Binder mutations against a Desulfobulbaceae CRM domain-containing protein

Target, possibly one domain of the full protein: MTTKQKTLSSKQIRYLRSLGHHLVPVAMVGQHGMTKEVLDAVKAVLASHELIKVKIQNTASLERHEAAEALAAKTGAALVQVIGRSVLLFKANKDIRPDKRIALP

Starting binder: ESMAERLYRLLRTSEDAPVKLAAFNALASMGEPISDEEIRSFARAMGEEGYYAMGIAALASYPDRPVARELIRILKEEERRQ

Structure prediction before any mutation:
Amino acid sequence: MTTKQKTLSSKQIRYLRSLGHHLVPVAMVGQHGMTKEVLDAVKAVLASHELIKVKIQNTASLERHEAAEALAAKTGAALVQVIGRSVLLFKANKDIRPDKRIALP
Amino acid sequence: ESMAERLYRLLRTSEDAPVKLAAFNALASMGEPISDEEIRSFARAMGEEGYYAMGIAALASYPDRPVARELIRILKEEERRQ
Repeated sequence: MTTKQKTLSSKQIRYLRSLGHHLVPVAMVGQHGMTKEVLDAVKAVLASHELIKVKIQNTASLERHEAAEALAAKTGAALVQVIGRSVLLFKANKDIRPDKRIALP
Repeated sequence: ESMAERLYRLLRTSEDAPVKLAAFNALASMGEPISDEEIRSFARAMGEEGYYAMGIAALASYPDRPVARELIRILKEEERRQ
């Protein structure tokens, strides 16, 4: 069972958006959609990096907001932002080094 | 088959650049070793598809590897020419 991220407050979302503004996407959802391979890789990155960006390519069949919501749900992350075709995801992980954890307001 | 073994197989054998990118970043985040050949193949796939920023950021996971530094330089030059 995947541990789900707790609901974020509006203040927390704004803070995460500011942190994530310049992040480069670490994964893409393309013409093949949210395959098990893509989802497993995103979960693996989230286990080490609490805030990540994922790109929804123009060739993806899902509408970008639908894809973002599905991606968050399937990875157990909170959906922080959808801007253009970029999706910002947050998942707290208390098992990583304290200096790599994001302190939420 | 472990998650790392699946990710290595994807990195080595997938012809889908999005899958290679995700697999590369996942392996790097797990602290798994990636060979010089795997790094070169990955960087070529990113450059061929024009994924310069994403390829450069992924390679930056290995800042002390000469192969990664050289490929970052190459991808930056290719990006500049676009």

All structures and outcomes here were computed by structure prediction rather than measured, and real binding may differ.

Round 1. The starting binder, as the first template, received M3F, R6Q and A57V. In helix 1, M3 grazed target D40, while R6 formed a salt bridge with D40 and lay near the like-charged target K36. A57, in helix 4, rested on target V24. The variant behaved in prediction as a severely compromised binder. It could not be placed reliably on the target. Losing the salt bridge or enlarging the other two side chains may have been responsible.

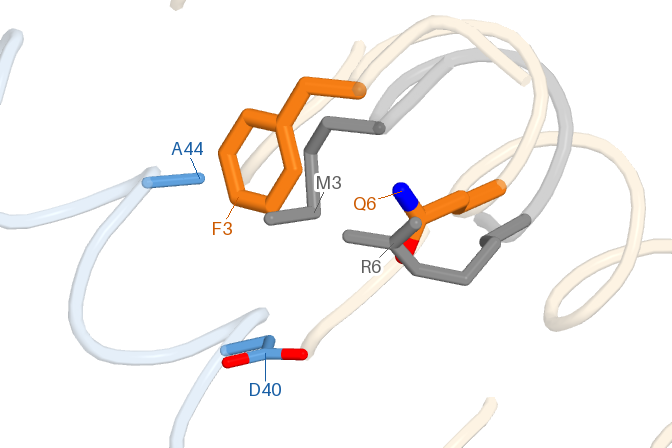
M3F and R6Q near target D40 and A44, with old side chains gray, new ones orange and target residues blue. In every panel, a dashed line is a polar contact in that particular model; the description keeps to bonds found in a majority of the models.

Round 2. The mutations were M46Q, Y51L and M54F. M46, in helix 3, had no consistent target contact. Loop residue Y51 lay against target M28 and hydrogen-bonded to target Q57, and M54, in helix 4, covered target P25 and M28. Compared with the template, the set produced much looser predicted binding. No dependable complex emerged. Two neighbors of target M28 had changed shape together, but the cause remained unresolved.

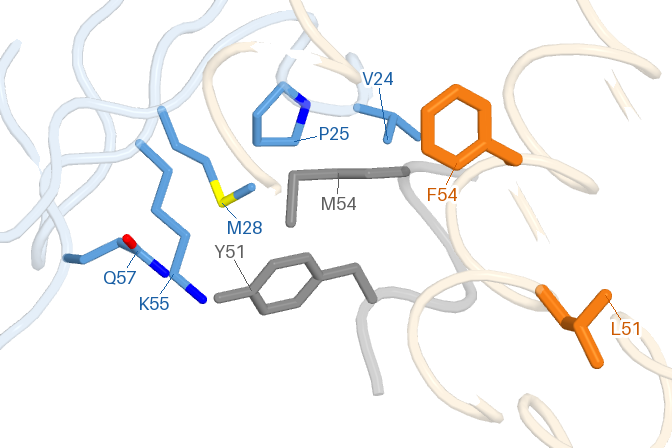
M54F and Y51L overlaid on the template's pose, near target P25, M28 and Q57.

Round 3. D16H, S29I and Y51W were combined. Loop residue D16 brushed target H32, S29 in helix 2 made a backbone hydrogen bond to target S48, and Y51 touched target M28 and Q57. Entry note: this variant was predicted to bind far less tightly than the template. H16 still brushed H32, and I29 met target V45, S48 and H49 without the hydrogen bond. W51 kept M28 but lost Q57, and binder L21 slipped off M28. The added bulk may have displaced the binder.

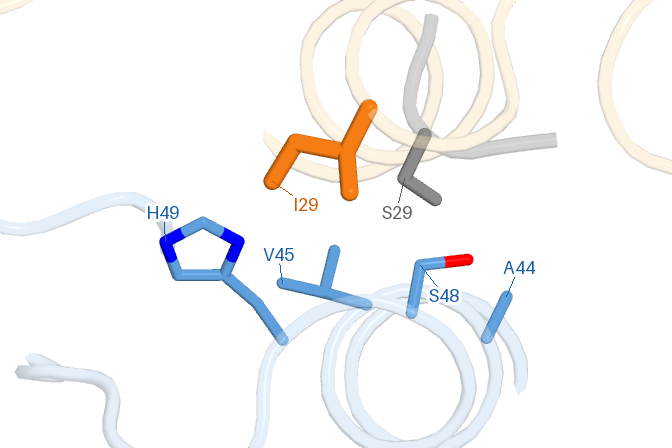
S29I beside target A44, V45, S48 and H49.

Round 4. A22Q and A53V enlarged two alanines. A22, in helix 2, lightly touched target V26, A27 and A41, and A53, in helix 4, grazed target V24. The variant was modelled as a badly compromised binder. Its position on the target was uncertain. A long, polar glutamine plausibly suited the nonpolar space between the target's strand and helix poorly, although A53V could also have contributed.

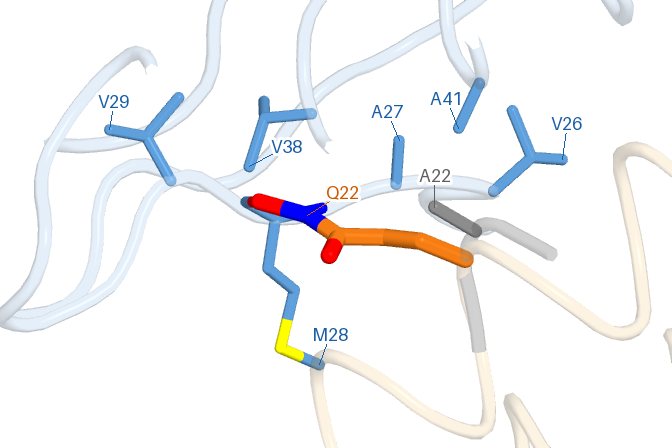
A22Q among target V26, A27, M28, V38 and A41.

Round 5. The template received L10I, A22P and A23R. L10, in helix 1, leaned on target E37. In helix 2, A22 skimmed target V26, A27 and A41, and A23 skimmed A41. These mutations produced far looser computed binding. I10 retained E37, P22 settled against A27, and R23 only brushed target T35, E37 and V38. Binder S29 lost its hydrogen bond to target S48. Proline lacks a backbone NH and may have distorted helix 2, while arginine gained little for its size.

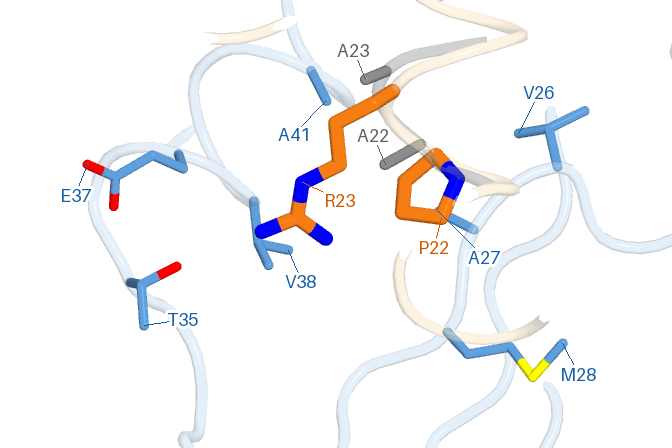
A22P and A23R near target A27, T35, E37, V38 and A41.

Round 6. L7Y, D16E and Y51K came next. L7, in helix 1, sat against target A41, D16 grazed target H32, and Y51 contacted target M28 and Q57. Entry note: the variant was expected to bind much less tightly than the template. No trustworthy arrangement was found. Tyrosine may have crowded the target helix, or lysine's charge may have been unwelcome beside the nonpolar M28.

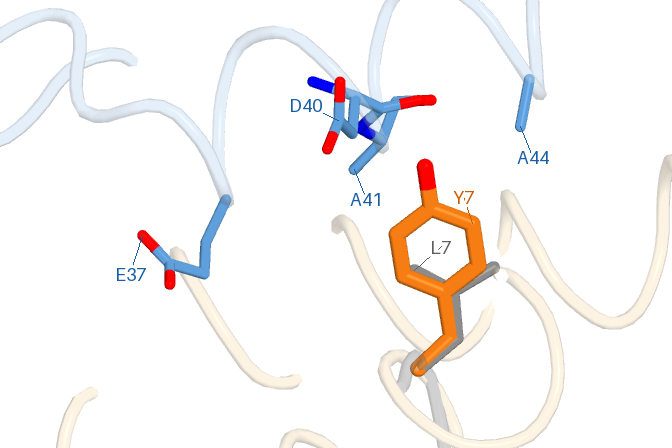
L7Y facing target E37, D40, A41 and A44.

Round 7. P18M and A26L both altered helix 2, where P18 rested on target M28 and A26 on target A41. The variant behaved as a greatly weakened binder in the model. Its docking was unresolved. Alanine against alanine suggested a close approach of the two helices, with little room for leucine. Replacing proline could also have changed how helix 2 began.

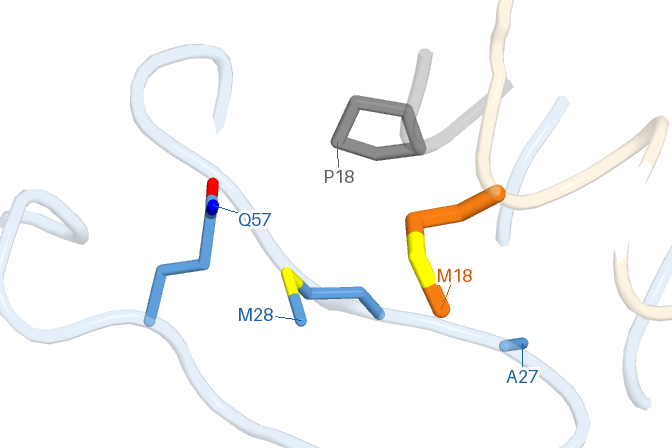
P18M near target A27, M28 and Q57.

Round 8. The mutations were N25T, Y51N and M54F. N25, in helix 2, lay against target V26 and hydrogen-bonded to its backbone. Y51 touched target M28 and Q57, and M54 touched target P25 and M28. Relative to the template, the combination gave much looser predicted binding. Yet all those contacts survived, T25 added target V45, and F54 added target K55. Binder A22 and A26 gained target A41 and A44, respectively, while binder S29 lost its bond to target S48, A57 left target V24, and R6 moved away from target K36. This suggested a shifted binder, but the contacts did not explain so large a decline.

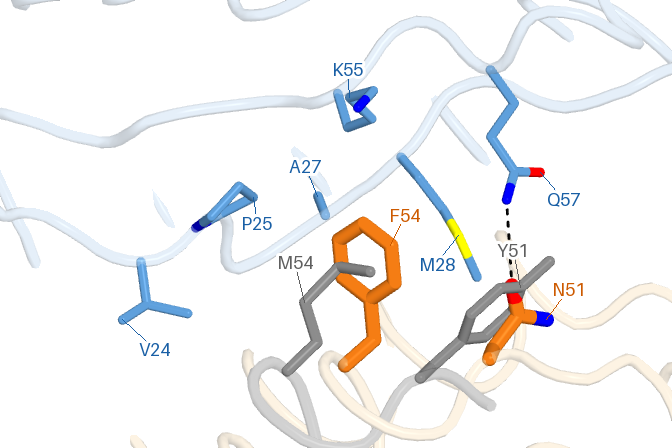
M54F and Y51N near target P25, M28, K55 and Q57.

Round 9. I34V shortened a loop side chain, and S61A removed a hydroxyl in helix 4. Neither original residue touched the target consistently. Entry note: this variant was predicted to bind more tightly than the template. V34 and A61 also stayed clear of the target, so contacts offered no explanation. Alanine favors helices, and the pair may have steadied the binder's own fold. Both mutations were carried forward in the new template.

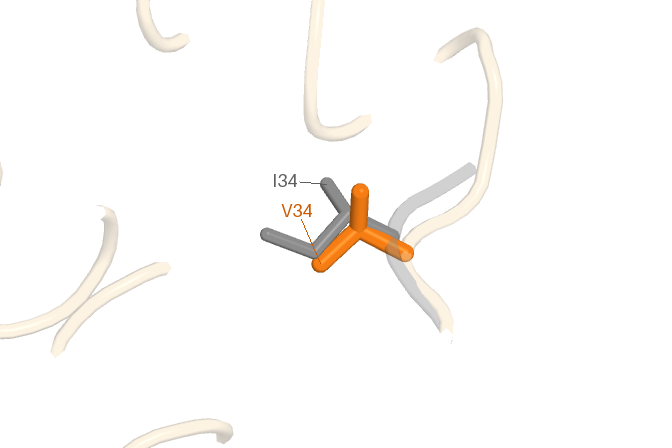
I34V, with no target residue near enough to be drawn.

Round 10. A26V and A57V replaced the alanines that met target A41 from helix 2 and target V24 from helix 4. The variant was computed to be a severely compromised binder. The model could not settle on a complex. Valine branches close to the backbone and could have pushed either helix away from the target. Each position had already been enlarged in another poorly performing combination.

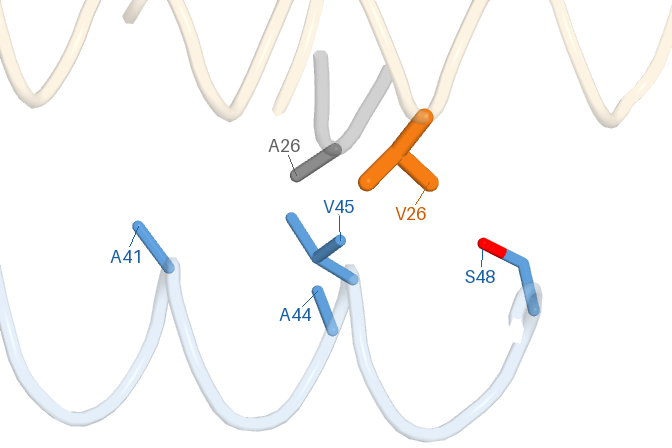
A26V opposite target A41, A44, V45 and S48.

Round 11. R40E and M54E introduced two acidic side chains. R40, in helix 3, made no lasting target contact, whereas M54 in this template covered target V24, P25 and M28. The pair produced looser modelled binding than the template. E40 remained off the interface, and E54 kept only M28. Reduced nonpolar coverage may have mattered in this setting, but the charge reversal at position 40 could equally have unsettled the binder.

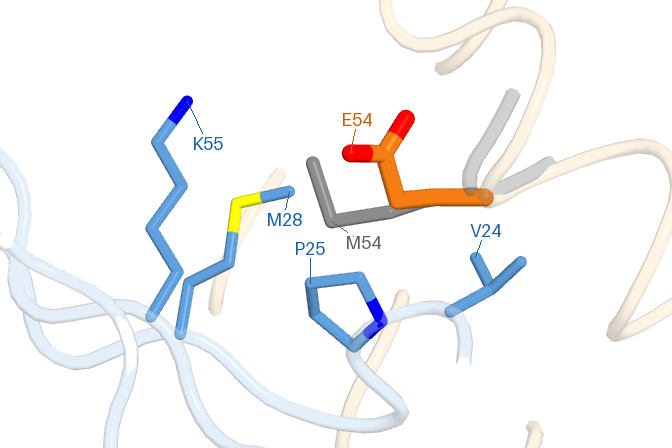
M54E near target V24, P25, M28 and K55.

Round 12. P18W and N25S were made in helix 2. P18 lay on target M28, and N25 held target V26 through side-chain contact and a hydrogen bond to its backbone. Entry note: predicted binding was far weaker than the template's. No reliable binding geometry resulted. Tryptophan may have been too large beside M28, and serine too short to reach the V26 backbone.

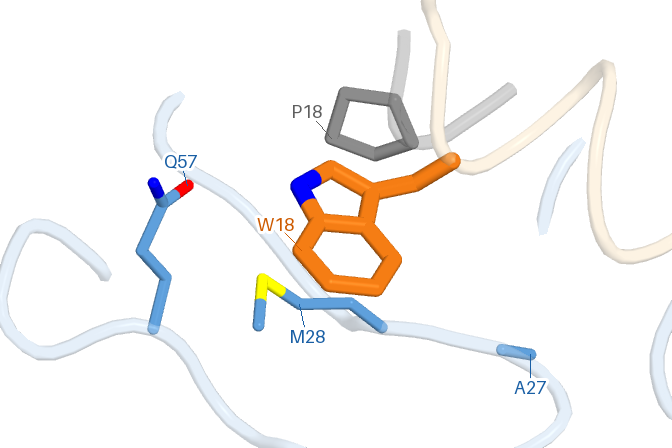
P18W beside target A27, M28 and Q57.

Round 13. The template received A22V, A26G and M54L. A22 lightly contacted target V26, A27, A41 and V45, A26 met target A41, and M54 spanned target V24, P25 and M28. The variant behaved, by prediction, as a heavily impaired binder. Its placement was indeterminate. Glycine removed the methyl group facing A41 and tends to destabilize helices, making it a plausible cause, though it was not tested alone.

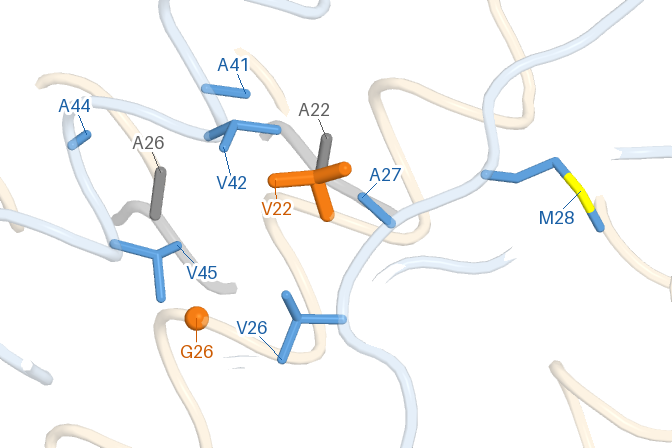
A22V and A26G near target V26, A27, A41, V42 and V45.

Round 14. L21K, A26L and M54Q were combined. L21, in helix 2, lay across target V26, A27 and M28. A26 faced target A41, and M54 covered target V24, P25 and M28. Compared with the template, these mutations produced far looser expected binding. The binder found no well-defined position. Lysine brought a charge to a nonpolar patch, and leucine may again have overfilled position 26.

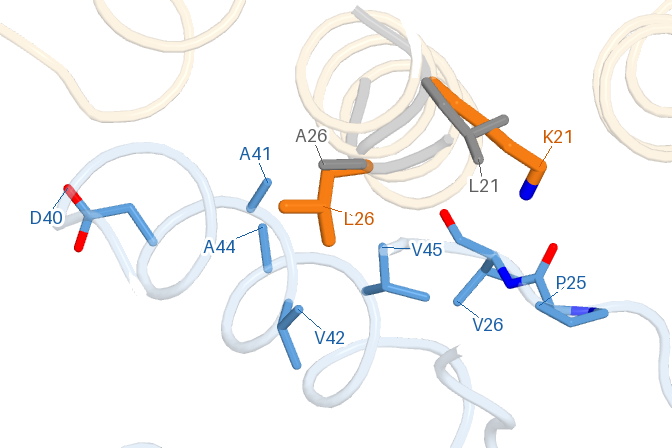
A26L and L21K overlaid on the template's pose, near target V26, A41, A44 and V45.

Round 15. The mutations were M30L and A68V. M30, in helix 2, brushed target A44 and S48, while A68, in helix 5, had no regular target contact. Entry note: the variant was modelled as binding less tightly than the template. Neither L30 nor V68 engaged the target consistently. Leucine may have lacked methionine's reach, or valine may have disturbed the binder's own packing.

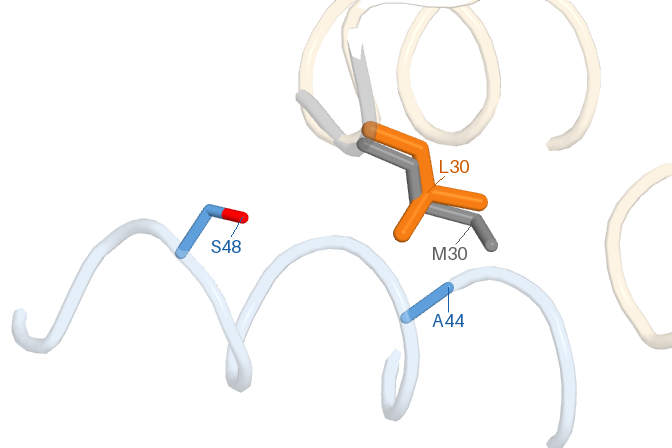
M30L near target A44 and S48.

Round 16. A22V, Y51L and M54E were introduced together. A22 skimmed target V26, A27, A41 and V45. Y51 lay on target M28 and hydrogen-bonded to target Q57, and M54 covered target V24, P25 and M28. The variant behaved as an improved binder in prediction and became the template, carrying all three mutations forward. V22 nestled against target A27, A41 and V42. L51 kept M28 without the hydrogen bond, and E54 touched V24 and M28. Binder M30 gained target A44, while L21 lost A27 and M28. Valine plausibly filled a small nonpolar hollow. However, each mutation had appeared in a poorer variant (rounds 13, 2 and 11, respectively), so the accompanying changes evidently mattered and none could be credited alone.

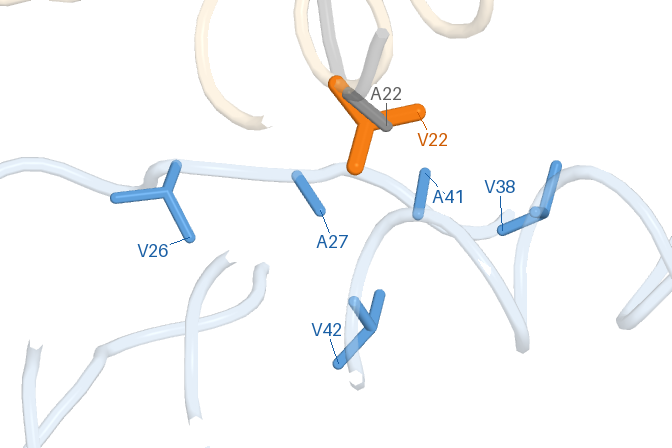
A22V among target V26, A27, V38, A41 and V42.

Round 17. L21Y and V22Y placed adjacent aromatic rings in helix 2. L21 had rested on target V26, and V22 on target A27, A41 and V42. Against the template, the pair produced much looser computed binding. No credible docked structure was obtained. A space that accommodated valine was probably too small for tyrosine, especially with a second ring alongside.

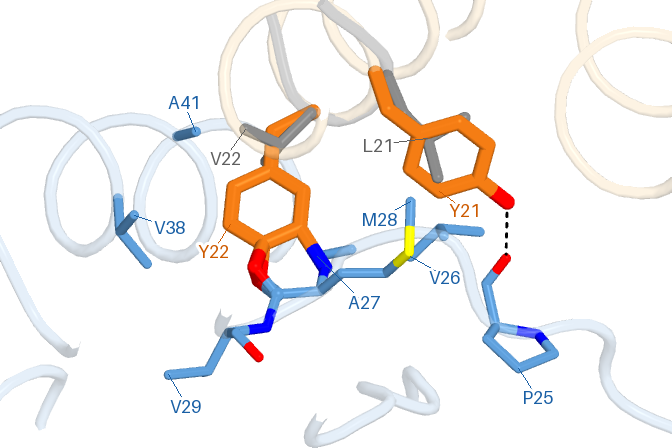
V22Y and L21Y near target V26, A27, M28, V38 and A41.

Round 18. A26V and A57L enlarged the alanines lying against target A41 and V24, respectively. Entry note: this variant was predicted to bind far less tightly than the template. Its orientation on the target could not be established. As in round 10, crowding at one or both close contacts seemed likely.

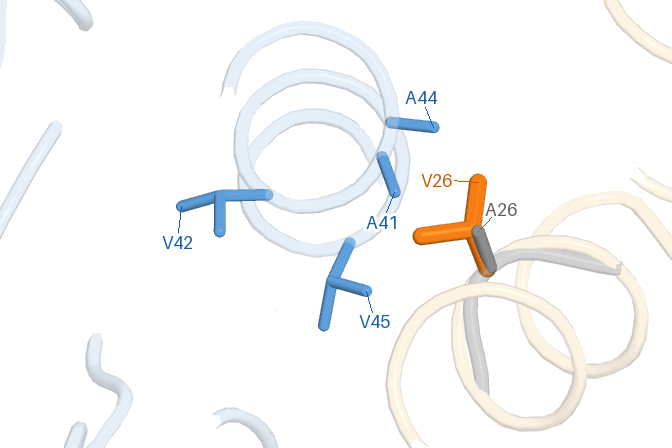
A26V overlaid on the template's pose, near target A41, V42, A44 and V45.

The best design was the round 16 variant, carrying A22V, I34V, Y51L, M54E and S61A. It was predicted to bind far better than the starting binder, with a confidently modelled interface.

Final binder: ESMAERLYRLLRTSEDAPVKLVAFNALASMGEPVSDEEIRSFARAMGEEGLYAEGIAALAAYPDRPVARELIRILKEEERRQ

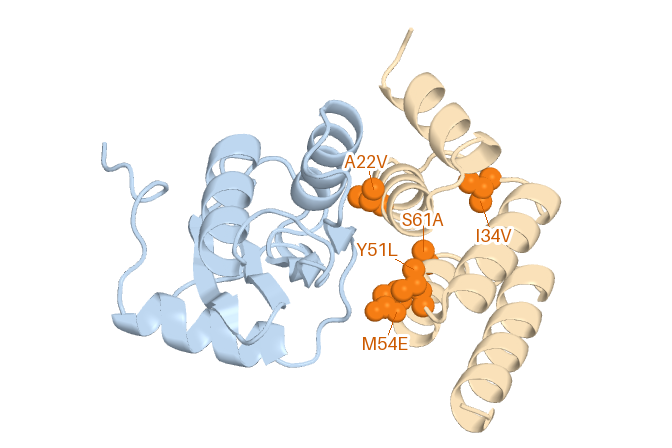
The final complex, with the target pale blue, the binder pale orange and side chains that differ from the start as orange spheres.

For this target, the predictions favored compact nonpolar side chains on binder helix 2, set against the target's V24–M28 stretch and the helix bearing A41. The preferred residues were valine at binder position 22, between target A27, A41 and V42, and alanine at 26, opposite A41. P18 and L21 covered target M28 and V26, and M30 reached target A44. Small polar residues supplied hydrogen bonds, N25 to the target V26 backbone and S29 to target A44 and S48.

On one flank, binder L7 and L10 met target A41 and E37, while M3 touched target D40 and R6 formed a salt bridge with it. On the other, A57 fitted against target V24. Leucine at 51 and glutamate at 54 suited the surface around target M28 when combined with V22, so the hydrogen bond to target Q57 appeared dispensable. Away from the interface, V34 and A61 were favored as a pair.

The predictions disfavored variants that replaced A26 with glycine, valine or leucine, enlarged A57 or P18, put glutamine, proline or tyrosine at 22, or put lysine or tyrosine at 21. Every round changed several residues, so these preferences were inferred from combinations. Overall, the model favored a close fit over added bulk.